# Review of a helical minibinder against a Thalassomonas DUF3144 protein

The starting design was a 71-residue minibinder whose two helices lay against a largely helical surface of a DUF3144 domain-containing protein from Thalassomonas. All structures and outcomes here were predicted by computer, and none was measured experimentally.

Starting design: MSKKVTKEENEELIKLLKELQKEFAKEEPDKEKIKEIANKLQDIVEIIVEKYGEEVAELAKDFKEELKKQL

Target, possibly one domain of the full protein: MSESTSTLQNEAARRKAQLSALVDLTDDFSKFHQECAFLCDAFAAVAQEPECISEETSEGIRHMSYWLKYQAKEYYQRIDDLYQEAYSHNKQAEVLEKVQEKAQEEEAQENNENREDEQH

Structure prediction before any mutation:
């Protein structure tokens, strides 16, 4: 009884943490999207006039490339972690529901069978 | 599945960025190669951003639906 209640409270805390991580991801991704739009414009300019690239522009692209490489790896992991956590949570919740439903069905069937067996 | 960014797509982005940096570091960079890499970078960045956007939206939708079931 108290262990089952503590488990449910732990599940609620985990869902709150998932919500917080999702909100952060959504906000960060909105900014990342705008930054990627800028980078695509920069790449388009480079593609059109590569001979006009100054040393300062090359250094800027180098820094942005490092930043983009890091962001791509980080977003891949953040999104994958949320998918994995959601899948694992739903799987555990489905198993728990099945165990509870089976126990309730067995309890109800056992009560009915015990009464009928004793009467019959 | 086709909507998710794959490891291969992330690795392609990283490869193209490294190729661009390497070309810029040359004493005589190949302008045609830089143009080719820059065009490929535009394509892969747009794909990755679009897919991540769809993945984030899907996560948000699924979470909202799960929250409604508990309320």

The binder's first helix ran from target Y76, past K69, L68 and S65, to I61 and I53. Its longer second helix began at the target loop around P50, crossed A47, F43, C40 and C36, and continued toward L22 and R15. Along the way, binder Y52 sat among target F29, Y75, Y76 and I79.

## 1. K4→G

Binder K4, in the loop before the first helix, only grazed target Y83. Replacing it with glycine was expected to reduce affinity, and the starting design stayed ahead. The variant could not be placed reliably on the target. So faint a contact explained little, though glycine's flexibility may have loosened the start of the helix.

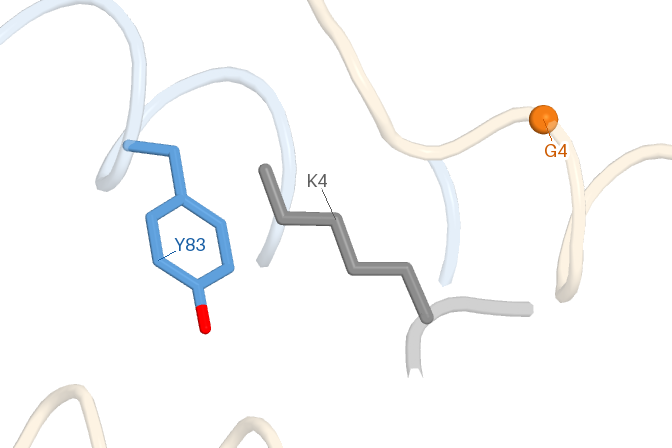
K4→G near target Y83, overlaid on the earlier pose, with the old side chain in gray, the new residue in orange and the target in blue. Only one of the repeated predictions is pictured each time, with dashes for its possible hydrogen bonds; the text counts only contacts that most of the models share.

## 2. K35→W

Early in the second helix, binder K35 rested against target A47. With tryptophan there, predicted affinity fell below that of the start. No dependable binding arrangement emerged. A rigid indole may have fitted poorly where a slender lysine could bend toward solvent, or the lost positive charge may have mattered.

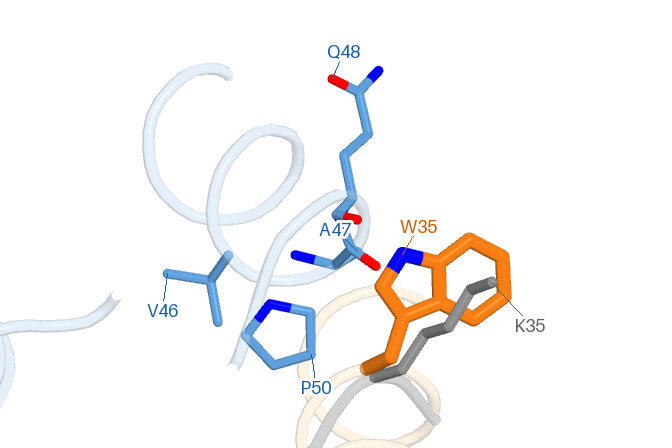
K35→W overlaid on the earlier pose, beside target V46, A47, Q48 and P50.

## 3. L59→V

This mutation shortened binder L59, which met target L82 and Y83 from late in the second helix. It was expected to reduce affinity and was dropped. The binder's position became uncertain. Valine is still hydrophobic, but its shorter reach and lower preference for helices could both have counted against it.

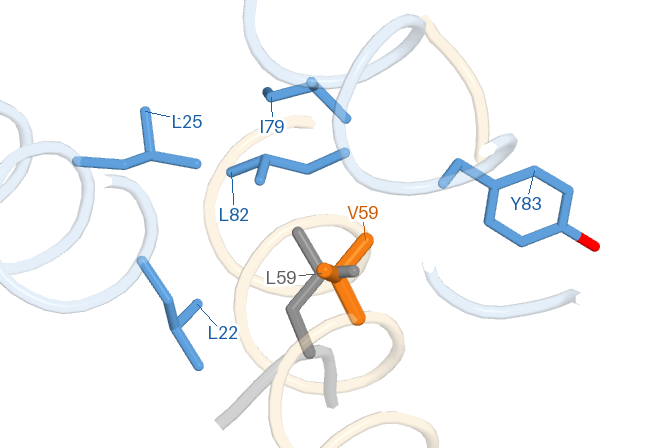
L59→V among target L22, L25, I79, L82 and Y83.

## 4. L59→R

The same binder leucine, lying against target L82 and Y83, was next changed to arginine. Expected affinity was again lower than for the start, with no convincing complex. Arginine had ample length but probably brought charge into a nonpolar patch. Together, the two substitutions suggested a need for both leucine's shape and its hydrophobicity.

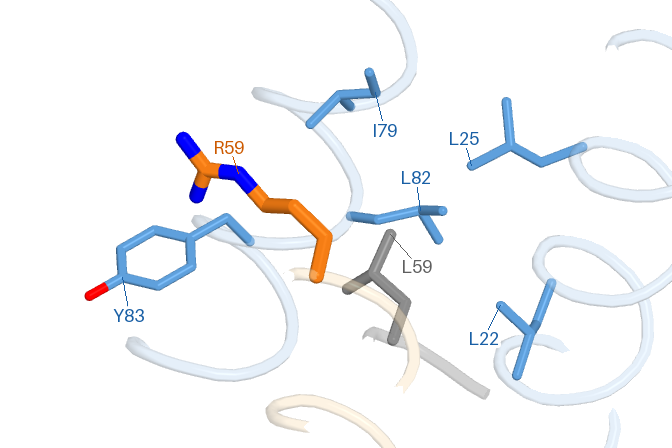
L59→R with target L22, L25, I79, L82 and Y83.

## 5. Q42→K

Binder Q42, on the second helix, lay across target F43 and A44. Lysine in its place was expected to reduce affinity, so the start remained the best design so far. The prediction did not settle on a placement. A full charge was plausibly harder to accommodate against these nonpolar residues than a neutral amide.

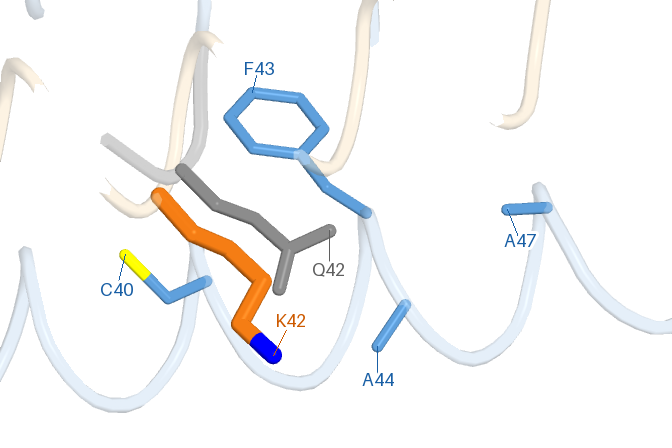
Q42→K facing target C40, F43, A44 and A47.

## 6. K7→M and L20→F

Two positions on the binder's first helix changed together. K7 had brushed target Y76, while L20 had only just reached target F43 and I61. The pair was expected to enhance affinity, and both mutations were carried forward.

M7 now rested on target Y76 and F20 on target F43 and V46, although the salt bridge from binder E66 to target R15 disappeared. Fuller hydrophobic contact probably outweighed that loss, but this design could not apportion credit between the mutations.

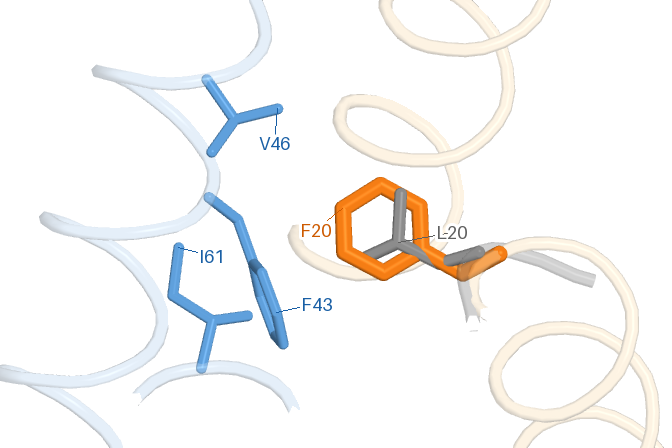
L20→F beside target F43, V46 and I61.

## 7. F20→S

Serine replaced the binder's new F20, removing the ring that met target F43 and V46. Predicted affinity dropped relative to design 6, which was kept.

S20 made only glancing contact with target F43, I61 and S65, probably leaving the hydrophobic patch underfilled. Contacts also shifted along the first helix. Binder N10 replaced M7 on target Y76, binder L13 moved from target L68 to A72, binder K18 reached target K69, and binder Q21 left target R62.

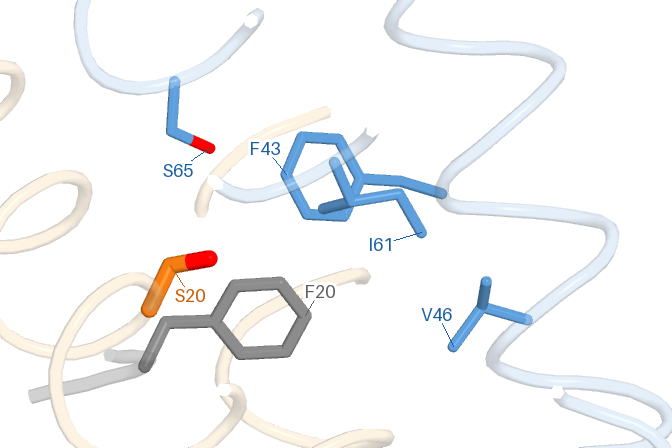
F20→S with target F43, V46, I61 and S65.

## 8. K35→D

This design reversed the charge of binder K35, the neighbor of target A47. A large reduction in affinity was expected against design 6, and no trustworthy placement was found. Aspartate lacks lysine's long aliphatic stem, suits helices poorly and might have been repelled by target E51. As with tryptophan, the result suggested that a flexible, positive side chain suited this site.

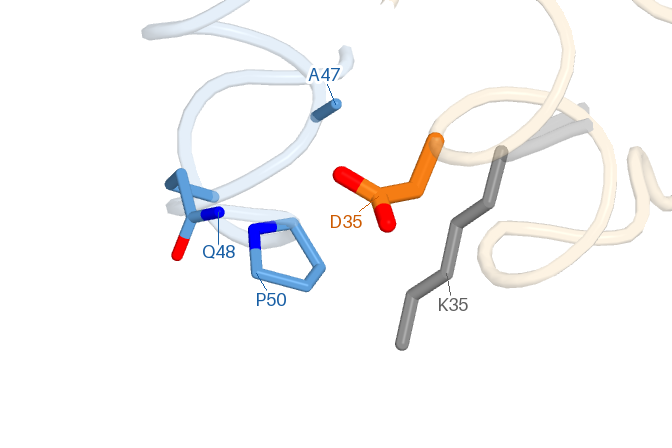
K35→D near target A47, Q48 and P50.

## 9. Q42→I

In the best design so far, binder Q42 leaned on target C40. Changing it to isoleucine was expected to enhance affinity, and I42 was retained alongside M7 and F20.

The new side chain covered target C40, F43 and A44. It likely matched this nonpolar stretch without the cost of burying an amide, a reading consistent with lysine's poorer showing.

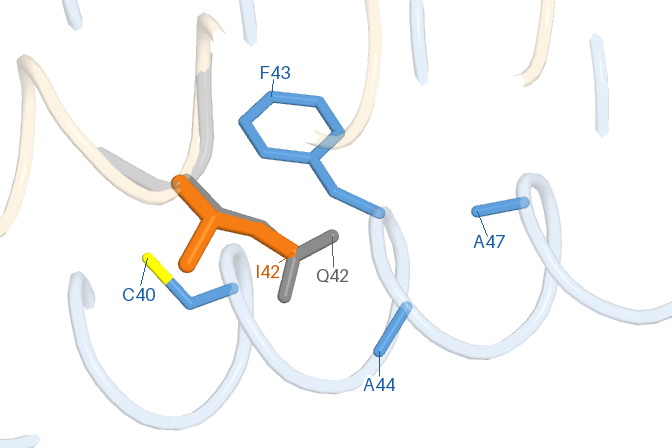
Q42→I facing target C40, F43, A44 and A47.

## 10. I14→V

Binder I14, which touched target K69 from the middle of the first helix, was trimmed to valine. Expected affinity was essentially unchanged, and design 9 stayed in place.

V14 still met target K69, so the extra carbon seemed dispensable. Elsewhere, the backbone of binder S2 hydrogen-bonded to target Y83, while binder K3 lay against target Y76 and bonded to its backbone. These additions brought no evident net benefit.

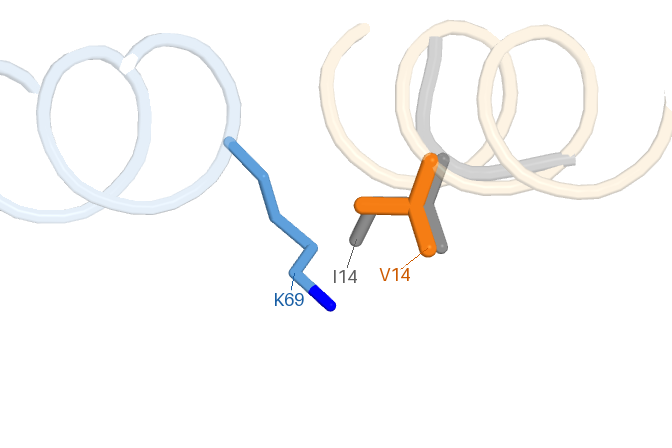
I14→V next to target K69.

## 11. F24→P and A38→I

Binder F24, near the end of the first helix, contacted target I53, and binder A38, in the second, contacted target F43 and A47. Substituting proline and isoleucine, respectively, left predicted affinity about level with design 9. Neither was kept.

P24 still touched target I53, and I38 added target V46 to alanine's contacts as binder F20 lost it. Binder Q21 and K35 gained target S65 and P50, respectively. Packing seemed to have been redistributed, though opposing effects of the two mutations could also have cancelled.

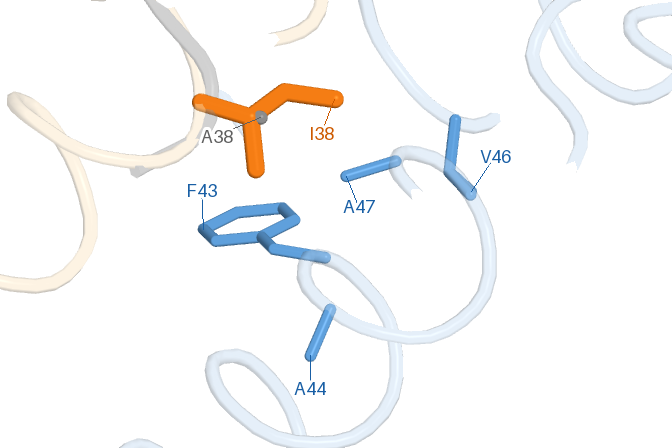
A38→I against target F43, A44, V46 and A47.

## 12. I42→A and V45→P

Both mutations fell in the middle of the binder's second helix, where I42 covered target C40, F43 and A44, and V45 met target C36 and C40. Together they were expected to reduce affinity sharply from design 9.

The modelled complex was too uncertain to interpret. Alanine removed hydrophobic bulk, and proline, lacking a backbone amide hydrogen, probably disrupted the helix. Their separate effects were unresolved.

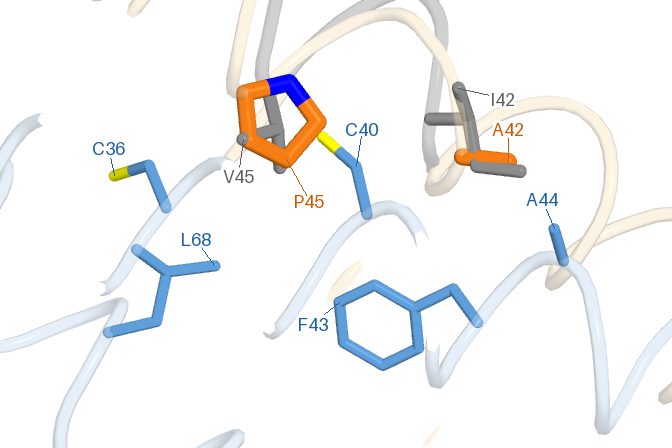
I42→A and V45→P with target C36, C40, F43, A44 and L68.

## 13. V49→A

One turn farther along, binder V49 sat against target H33 and C36. Alanine here put expected affinity far below that of the best design so far.

A49 kept target C36 but no longer reached H33, and a new contact between binder I14 and target K73 did not compensate. Removing just two methyl groups may have opened a gap near the center of the interface.

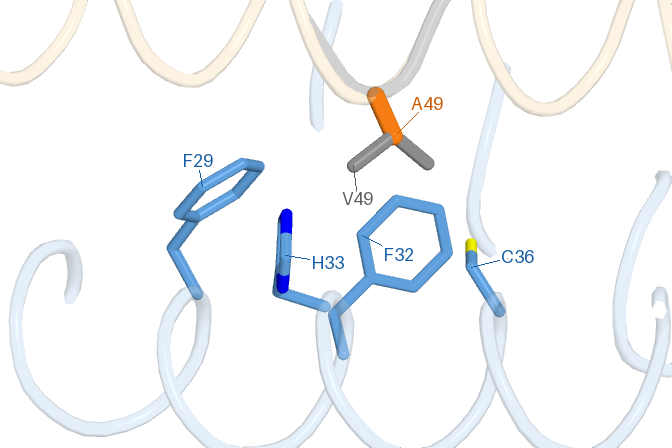
V49→A beside target F29, F32, H33 and C36.

## 14. A38→D and A60→Q

Two alanines on the binder's second helix became polar residues. A38 had lain against target F43 and A47, whereas A60 had skimmed target L22. The combination was expected to reduce affinity greatly, leaving design 9 ahead.

No reliable binding geometry was obtained. Burying aspartate against a nonpolar surface was a plausible cause, but a contribution from Q60 could not be excluded.

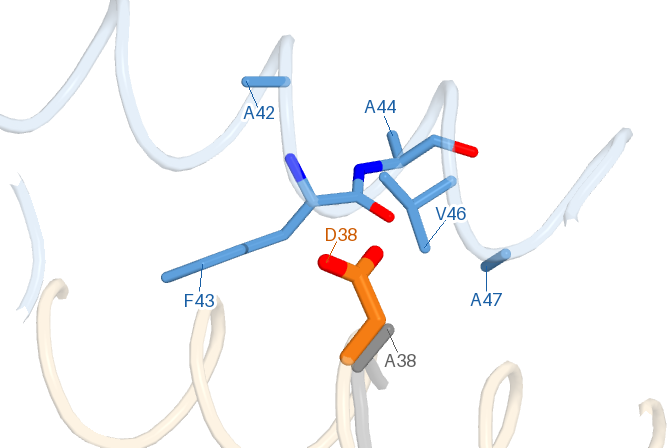
A38→D overlaid on the earlier pose, near target F43, A44, V46 and A47.

## 15. F20→V

In design 9, binder F20 spanned target F43, V46 and I61. A steep loss of predicted affinity followed its replacement with valine, which was discarded.

V20 had no consistent contact with the target, although binder F24 picked up target S58. Size alone did not explain the result, since the smaller serine had cost less in an earlier background. Valine's branching next to the backbone may also have sat awkwardly in the helix.

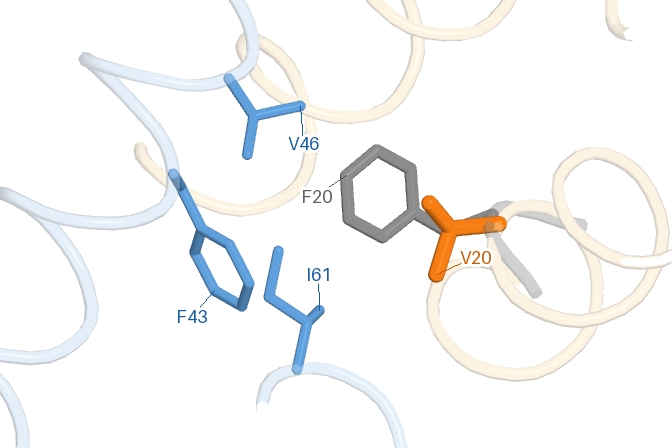
F20→V with target F43, V46 and I61.

## 16. F20→L

This design restored the binder's original leucine in place of the ring that touched target F43, V46 and I61. The reversal was expected to reduce affinity, so F20 stayed.

L20 reached only target I61. Because M7 and I42 were unchanged, the comparison isolated a benefit of phenylalanine, probably its ability to extend across to target F43 and V46.

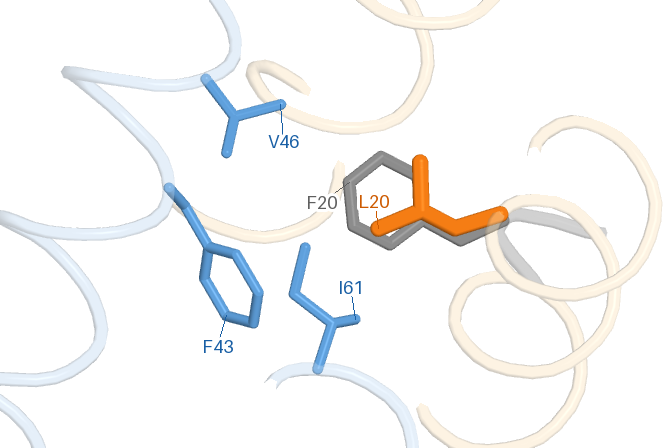
F20→L beside target F43, V46 and I61.

## 17. Y52→D

Binder Y52, on the second helix, nestled among target F29, A72, Y75, Y76 and I79 and hydrogen-bonded to the backbone of A72 and Y76. With aspartate there, affinity was expected to be much weaker than for design 9.

D52 retained only target F29 and I79, the hydrogen bonds vanished, and binder M7 lost target Y76. A short, charged side chain presumably could neither fill this aromatic pocket nor reach its backbone partners.

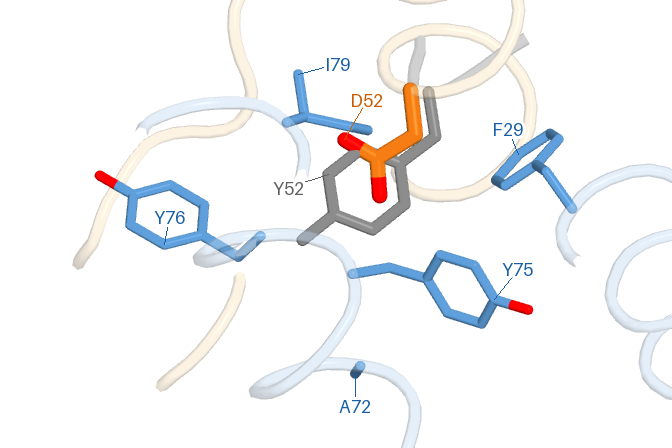
Y52→D among target F29, A72, Y75, Y76 and I79.

## 18. N10→L

Binder N10, on the first helix, made only light contact with target A72 and Y76. Leucine was expected to enhance affinity over design 9, and the mutation was kept.

L10 settled against both target residues. Exchanging an amide for a similarly sized hydrocarbon probably suited the alanine methyl and tyrosine ring, and leucine may also have steadied the helix.

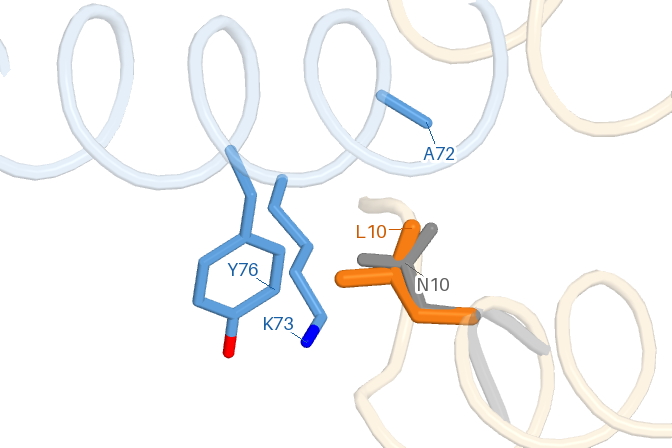
N10→L near target A72, K73 and Y76.

## The final design and the target's preferences

Design 18 was the best overall. It carried K7→M, N10→L, L20→F and Q42→I, had a confidently modelled interface, and was expected to bind far more strongly than the start.

Final design: MSKKVTMEELEELIKLLKEFQKEFAKEEPDKEKIKEIANKLIDIVEIIVEKYGEEVAELAKDFKEELKKQL

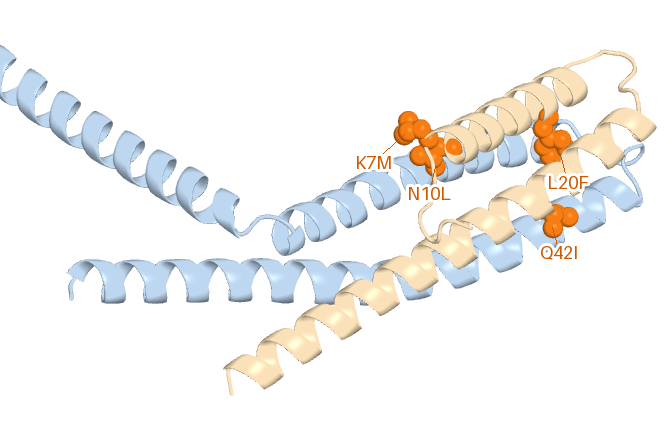
The final complex, with the target in pale blue, the binder in pale orange and the side chains that differ from the start as orange spheres.

The predictions favored a continuous hydrophobic face across both binder helices. Around target F43, this meant an aromatic ring at binder position 20 and a branched nonpolar residue at 42. Binder V49 supplied the bulk to reach target H33. Around target Y76, the preferred binder residues were leucine at 10 and tyrosine at 52, which combined ring packing with hydrogen bonds to the backbone. M7 lay there too, but was never tested alone. Leucine was favored at binder position 59, against target L82 and Y83, and lysine at the peripheral positions 4 and 35.

The binder tolerated valine at 14, and P24 with I38 as a pair. The predictions argued against shrinking positions 20, 49 or 59, placing charge at 42, 52 or 59, and using glycine at 4 or tryptophan or aspartate at 35. On the less direct evidence of paired mutations, they also disfavored aspartate at 38 and proline in the middle of the second helix.